Interviewer: The target is the Hpt domain-containing protein from Neglectibacter: MDLKSCYTAFGGDYEEVLGRLYSEKLVKKFLLKFLEDKSFEAMVQAWKEGNGEEAFRMAHTLKGVCQNLGIARLGASGAKLSDLFRGGTIPPESGAVIAAAEEEYAQTRQAIETYRAETENL

The starting antibody Fv, numbered sequentially along each chain, is: VH: EVQLVESGGGLVQPGRSLRLSCAASGFTLSSEDLHWVRQAPGKGLEWVSGIYTIIGMTDYADSVKGRFTISRDNAKNSLYLQMNSLRAEDTALYYCAKEEIFYPSESFGLLYWGQGTLVTVSS VL: DIQMTQSPSSLSASVGDRVTITCRASQSVGDDLNWFQHKPGKAPKLLIYGASSLQSGVPSRFSGSGSGTDFTLTISSLQPEDFATYYCQQLSDSAPYTFGQGTKLEIK

Structure prediction before any mutation:
Amino acid sequence: MDLKSCYTAFGGDYEEVLGRLYSEKLVKKFLLKFLEDKSFEAMVQAWKEGNGEEAFRMAHTLKGVCQNLGIARLGASGAKLSDLFRGGTIPPESGAVIAAAEEEYAQTRQAIETYRAETENL
Amino acid sequence: EVQLVESGGGLVQPGRSLRLSCAASGFTLSSEDLHWVRQAPGKGLEWVSGIYTIIGMTDYADSVKGRFTISRDNAKNSLYLQMNSLRAEDTALYYCAKEEIFYPSESFGLLYWGQGTLVTVSS
Amino acid sequence: DIQMTQSPSSLSASVGDRVTITCRASQSVGDDLNWFQHKPGKAPKLLIYGASSLQSGVPSRFSGSGSGTDFTLTISSLQPEDFATYYCQQLSDSAPYTFGQGTKLEIK
Repeated sequence: MDLKSCYTAFGGDYEEVLGRLYSEKLVKKFLLKFLEDKSFEAMVQAWKEGNGEEAFRMAHTLKGVCQNLGIARLGASGAKLSDLFRGGTIPPESGAVIAAAEEEYAQTRQAIETYRAETENL
Repeated sequence: EVQLVESGGGLVQPGRSLRLSCAASGFTLSSEDLHWVRQAPGKGLEWVSGIYTIIGMTDYADSVKGRFTISRDNAKNSLYLQMNSLRAEDTALYYCAKEEIFYPSESFGLLYWGQGTLVTVSS
Repeated sequence: DIQMTQSPSSLSASVGDRVTITCRASQSVGDDLNWFQHKPGKAPKLLIYGASSLQSGVPSRFSGSGSGTDFTLTISSLQPEDFATYYCQQLSDSAPYTFGQGTKLEIK
């Protein structure tokens, strides 16, 4: 799996991020650091605790990281969650959006982890 | 031309807090990746934290996670390290460093460093 | 986390000697490895980036080699100003940056 194929697997926009960062090595560096990002887990935890202000802050962070890295599909879910949680609210439809985002997040992590494992074997 | 100047070090009791500053000149901090590196007395260099401005992420060494927070203020062109729940083992000279990208290889390196600010945690 | 192990931890050498310092990573870091020189009272100085590229203004007696897990810093003819502590640092994409424990180079 090459880097472009990794982006396809998680519904990302490789050409956009490459055009902004100008370097496949930079795209790789920062995409792999996404595996260390905790904003998704923190958002879900805040949502479970009924902490709408923290859920908003973490959704907003996730949206930003995904936009900067070209992680378009998960980033769209992050933007939707950021809007839902704005002002510290937790609307009833949040659970369905969270469930979809959890699947997208798992797919994103799996693609990146597969890419990393194949790169380390070379 | 590129300069980094750390400040805010001092003597502090265990369990207390301290905030380090790193004033940048010769570049716009908001477009760069920056790091805190420390050296305890008689010990080697230890990476503490980084702010990866391009992607809006921060990262921390395990030894400081949950206690230290890296941040920046773009208006002041400054980097900060908020250090809470300080311990004796946090005693060190703290450096601010700027990551550089080298072409054509696209290699990374901590090229520019400040002179450090000393933090002493002692009862 | 990626552990960086330097050898030796310290050594004594004379002016004019050839000195070799090694650095081993616990897993592959490709060529994402820097070497630093650090003298008391000064900031660390970047010597080598990308495992083998010499930083501007660093004397040509310094060279770096290796890739993956095994790296070497060589000083071809030791000068009085080269007595310092030397560190390798990995900048791998998938882990927090880490330094080797250092190699203290002393005058004999």

Designer: All structures and binding effects here are computed rather than measured, and may be mistaken.

Interviewer: What does heavy Asp59Arg + Ile101Val + Ser105Ala do?

Designer: Predicted affinity is far lower. Originally, heavy Asp59 sits near the like-charged target Glu36, heavy Ile101 rests against target Leu26, and heavy Ser105 grazes target Lys25. Reversing that charge looks sensible, but the mutant has no reliable placement on the target, and no single mutation can be blamed.

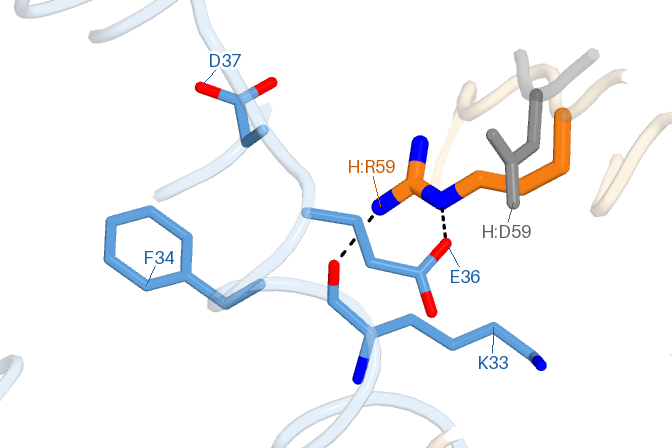
Heavy Asp59Arg near target Lys33, Phe34, Glu36 and Asp37, with the old side chain gray, the new one orange and target residues blue. These views use one predicted model apiece and draw its polar contacts as dashes; the text counts only contacts that most of the models share.

Interviewer: And heavy Ile55Tyr + light Ser94Arg?

Designer: That pair is predicted to bind much more weakly. Heavy Ile55, in CDR-H2, lies against target Phe30, Asn68 and Leu69, with a backbone hydrogen bond to Asn68. Light Ser94 skims a patch that includes target Arg116. Crowding or charge repulsion could be responsible, but there is no trustworthy pose to check.

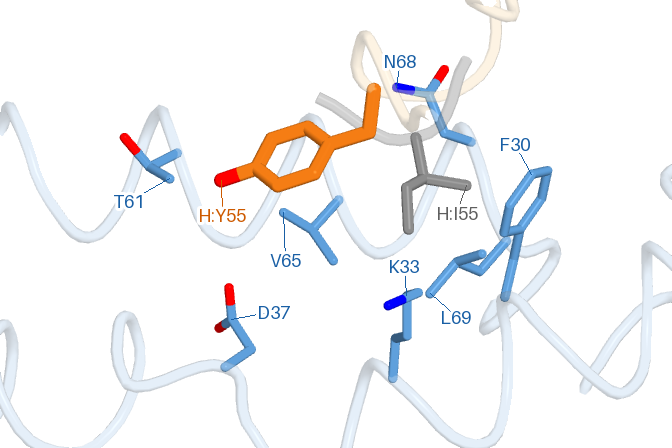
Heavy Ile55Tyr with target residues including Phe30, Asn68 and Leu69.

Interviewer: What about heavy Ile101Phe alone?

Designer: It is predicted to boost binding, and becomes the incumbent. Phenylalanine at this CDR-H3 position keeps the contact with target Leu26 and also reaches target Ser23. The broad ring probably covers more of the surface where the target's loop meets its helix.

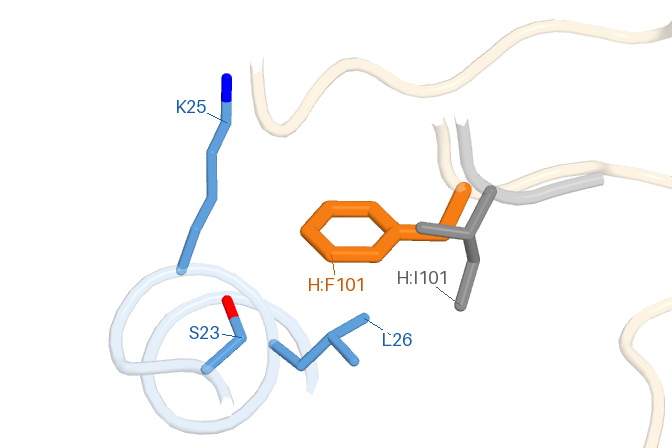
Heavy Ile101Phe with target Ser23, Lys25 and Leu26.

Interviewer: How does heavy Glu106Gln + light Ser94Asn compare with that incumbent?

Designer: The calculation strongly disfavors it. Heavy Glu106 hydrogen-bonds to target Ser23 and makes a backbone hydrogen bond with target Lys25, while light Ser94 is peripheral. Glutamine keeps glutamate's shape but loses its charge, which may matter here. With two mutations and no dependable pose, that remains a guess.

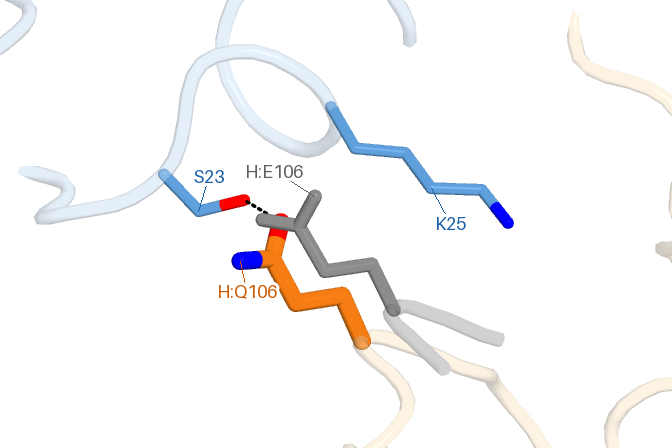
Heavy Glu106Gln with target Ser23 and Lys25.

Interviewer: What happens with heavy Ile54Leu + Ile55Val + Phe108Ser?

Designer: Predicted affinity is lower. Heavy Phe108 lies across target Lys25, Leu26 and Lys29, whereas serine makes no lasting contact. Heavy Leu54 trades target Phe30 and a backbone bond to Asn68 for Leu21. Heavy Val55 picks up that bond and Leu21, keeping Phe30 and Leu69 but losing Lys33. Removing the aromatic ring is a plausible cost, though it isn't isolated.

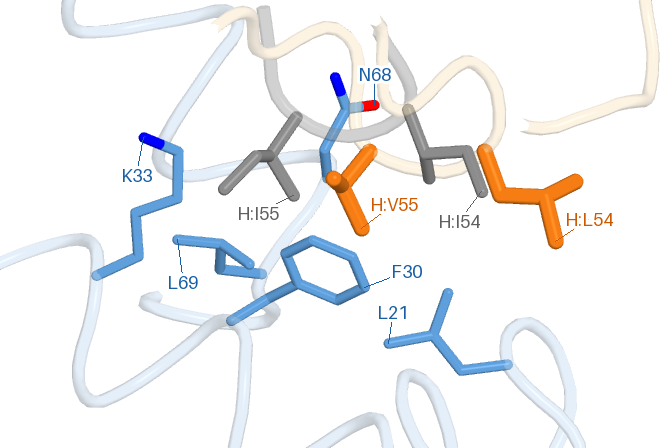
Heavy Ile55Val + Ile54Leu with target Leu21, Phe30, Lys33, Asn68 and Leu69.

Interviewer: And heavy Ile55Val by itself?

Designer: This too is predicted to diminish binding. Valine, one carbon shorter, still meets target Phe30 and Leu69 but no longer reaches Lys33. Heavy Met57 also loses target Asp37, and light Asp31 loses its salt bridge to target Lys25. In this background, the shorter side chain seems to loosen the fit.

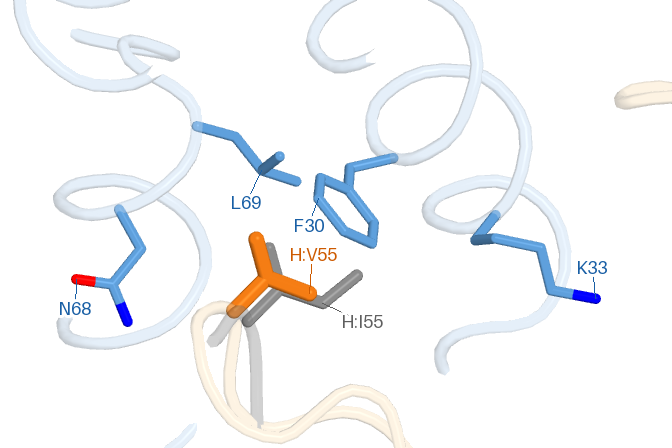
Heavy Ile55Val with target Phe30, Lys33, Asn68 and Leu69.

Interviewer: What does light Ser94Pro change?

Designer: Predicted affinity is essentially unchanged, so the incumbent stays. Where serine only brushes target Arg116 and Glu120, proline in CDR-L3 settles against Leu32, Leu35, Glu36 and Arg116. Neighboring light Asp93 gains salt bridges to target Lys29 and Lys33. The contacts don't explain why this brings no benefit.

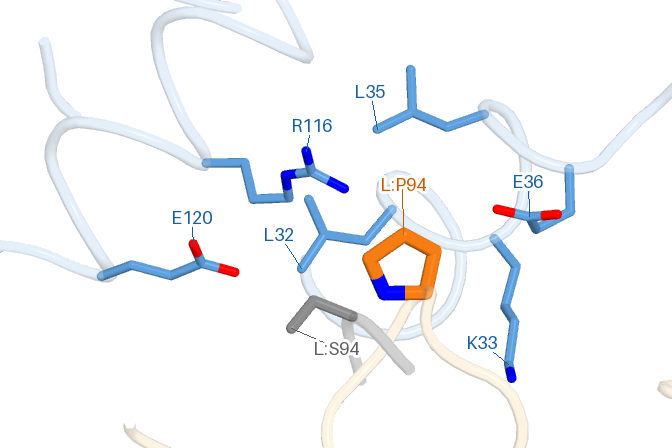
Light Ser94Pro with target residues including Leu32, Leu35, Glu36 and Arg116.

Interviewer: How about heavy Ile55Val + Tyr103Leu + light Asp93Ile?

Designer: This mutant is predicted to bind much more tightly, and all three mutations carry forward. Light Ile93 gives up aspartate's salt bridge to target Lys28 and its contact with Leu32, lying instead along Lys25, Lys28 and Lys29. Lysine has a long hydrocarbon stem, which can suit a nonpolar partner. Heavy Leu103 presses on target Tyr22, which the old tyrosine only grazed, and heavy Phe101 now reaches it too. Light Tyr97 shifts its hydrogen bond from target Lys29 to Lys33.

Interviewer: Which mutation deserves the credit?

Designer: That can't be settled. Heavy Val55 now makes only glancing contact and was disfavored alone, so the gain probably comes from the other mutations or from the combination.

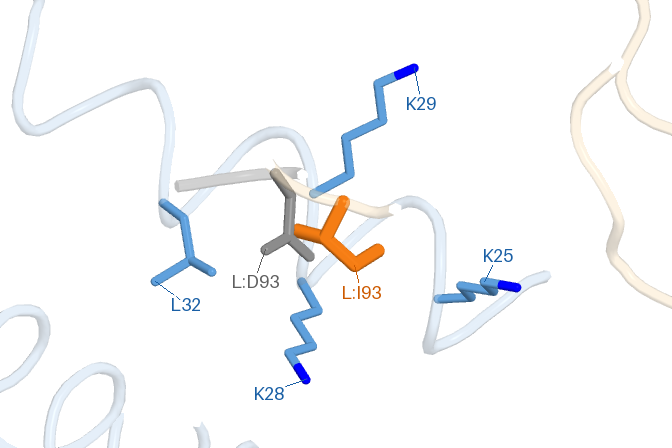
Light Asp93Ile with target Lys25, Lys28, Lys29 and Leu32.

Interviewer: From there, what of heavy Phe101Tyr + light Ile93Tyr?

Designer: Predicted affinity is far lower, and no convincing pose emerges. Heavy Phe101 sits against target Tyr22, Ser23 and Leu26, where an added hydroxyl might lack room or a partner. Tyrosine at light 93 might be too bulky beside the target lysines. Either could account for the loss.

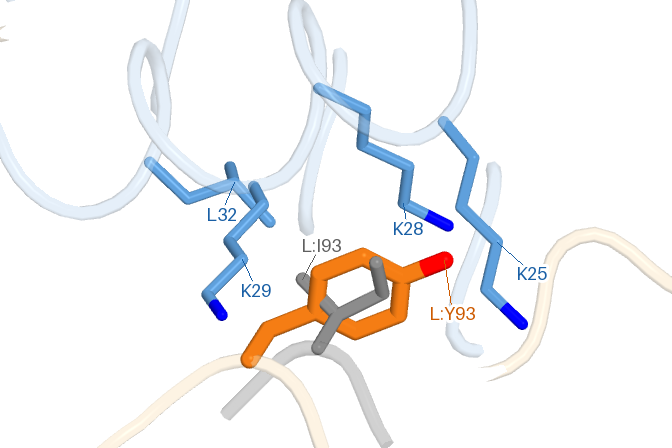
Light Ile93Tyr with target Lys25, Lys28, Lys29 and Leu32.

Interviewer: What does heavy Glu106Ala do alone?

Designer: It is predicted to diminish binding sharply. The hydrogen bonds with target Ser23 and Lys25 disappear, and the antibody adopts a different pose, with heavy Ala106 just brushing target Thr61. This suggests that glutamate anchors CDR-H3, consistent with the earlier glutamine mutant.

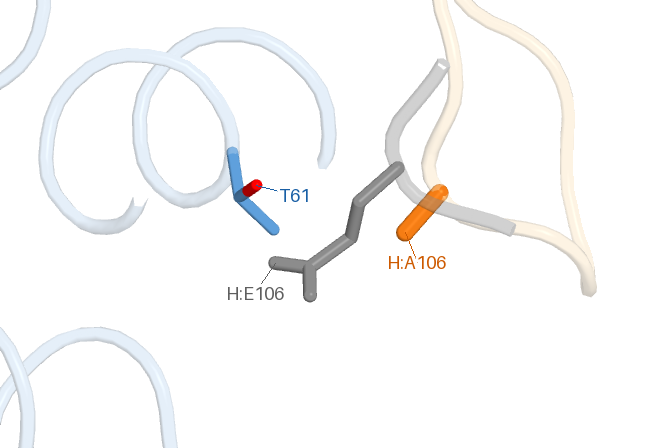
Heavy Glu106Ala with target Thr61, the old binder overlaid on the new pose.

Interviewer: And heavy Ile54Phe + Phe108Ser?

Designer: The pair is predicted to bind more weakly. Heavy Ile54 nestles against target Phe30, Asn68 and Leu69, while phenylalanine moves to Arg20 and Leu21, with a backbone hydrogen bond to Asn68. Heavy Ser108 again holds nothing, and light Ile93 slips from target Lys25 toward Leu32. Both mutants with heavy Ser108 also alter heavy 54, so the two effects can't be separated.

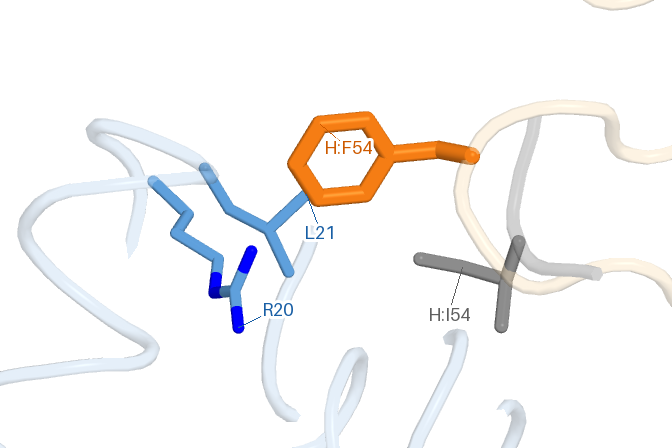
Heavy Ile54Phe with target Arg20 and Leu21, the old binder overlaid on the new pose.

Interviewer: How does heavy Tyr52Glu + light Ile93Asp fare?

Designer: It is heavily disfavored by the calculation, with no credible pose. Heavy Tyr52 covers target Lys29, Phe30 and Lys33, and light Ile93 lines the lysine stems. Acids might seem natural partners for lysines, but both mutations remove nonpolar surface. Earlier incumbents tolerate light Asp93, which casts some suspicion on losing the tyrosine.

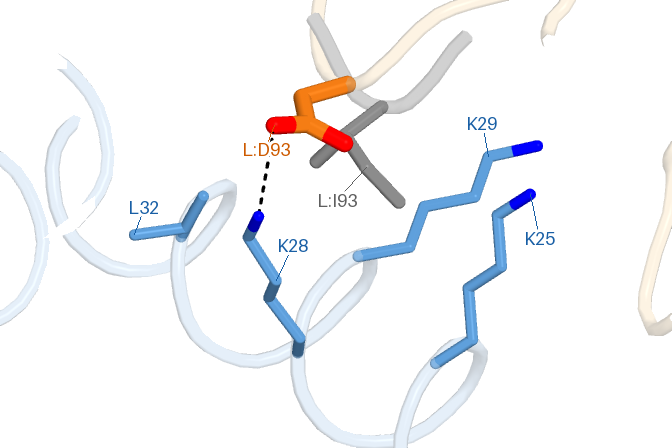
Light Ile93Asp with target Lys25, Lys28, Lys29 and Leu32.

Interviewer: What about heavy Asp33Pro + Phe101Met?

Designer: Predicted affinity is much lower. Proline in CDR-H1 removes heavy Asp33's salt bridge to target Lys29. Heavy Met101 only skims target Ser23 and Leu26, and both it and heavy Leu103 lose Tyr22. A new hydrogen bond from light Ser94 to target Glu36 evidently doesn't compensate. The lost charge and the lost ring may both contribute.

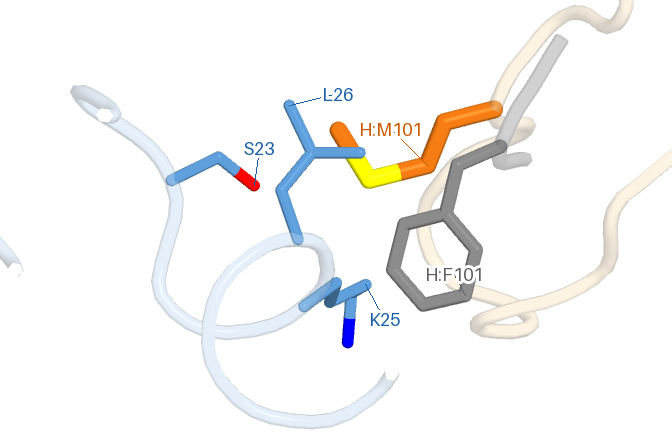
Heavy Phe101Met with target Ser23, Lys25 and Leu26, the old binder overlaid on the new pose.

Interviewer: And heavy Thr53Ser + light Asp31Asn?

Designer: The calculation favors it, making it the incumbent. Heavy 53 has no persistent target contact with either side chain. Light Asp31 has none at this stage either, and asparagine only brushes target Lys25. The contacts offer no clear reason for the gain.

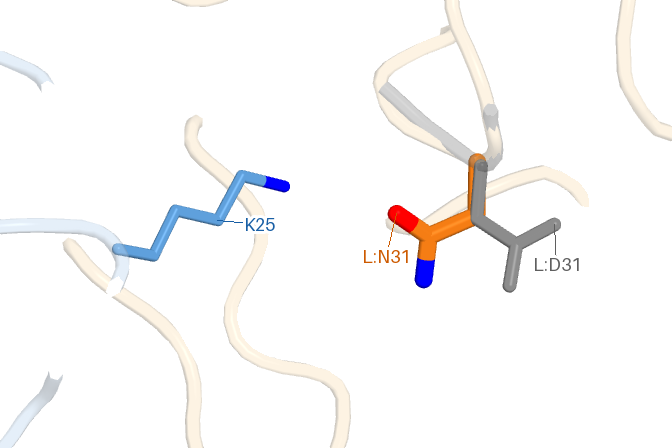
Light Asp31Asn with target Lys25.

Interviewer: Which design comes out best overall?

Designer: That one, carrying heavy Thr53Ser + Ile55Val + Ile101Phe + Tyr103Leu and light Asp31Asn + Asp93Ile. It is predicted to bind far more tightly than the start, with a confidently modelled interface.

Its sequence is: VH: EVQLVESGGGLVQPGRSLRLSCAASGFTLSSEDLHWVRQAPGKGLEWVSGIYSIVGMTDYADSVKGRFTISRDNAKNSLYLQMNSLRAEDTALYYCAKEEFFLPSESFGLLYWGQGTLVTVSS VL: DIQMTQSPSSLSASVGDRVTITCRASQSVGNDLNWFQHKPGKAPKLLIYGASSLQSGVPSRFSGSGSGTDFTLTISSLQPEDFATYYCQQLSISAPYTFGQGTKLEIK

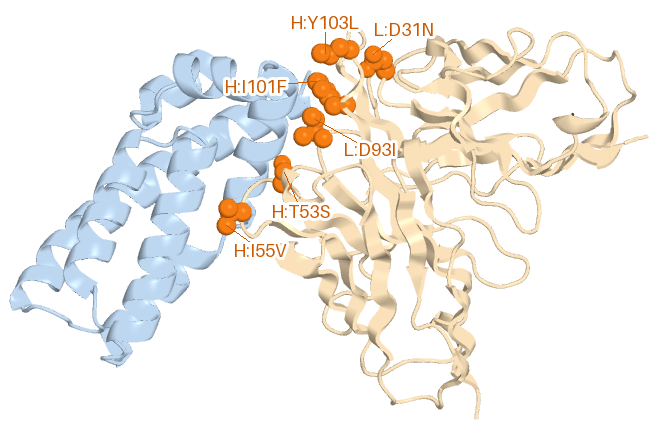
The final complex, with the target pale blue, the binder pale orange and side chains that differ from the start as orange spheres.

Interviewer: So what does this target want from a binder?

Designer: The predictions favor nonpolar cover over its lysine-rich helix and adjoining loop. Heavy Phe101 and Leu103 meet target Tyr22, with Phe101 also covering Ser23 and Leu26. Heavy Phe108 and light Ile93 lie along target Lys25 and Lys29, while heavy Tyr52, Ile54 and Met57 cover the patch around target Phe30, Lys33 and Phe34.

Well-placed polar groups complete the modelled fit. Heavy Glu106 hydrogen-bonds with target Ser23 and Lys25, and light Tyr97 with target Lys33. Light Asp32, heavy Glu99 and heavy Asp59 form salt bridges with target Lys25, Lys29 and Lys33, respectively.

The clearest thing to avoid is trimming away the glutamate at heavy 106. With less certainty, because those mutations come in groups, the predictions also discourage replacing the aromatics at heavy 52, 101 and 108, changing heavy Ile54, or swapping nonpolar contacts for acids simply because lysines are nearby.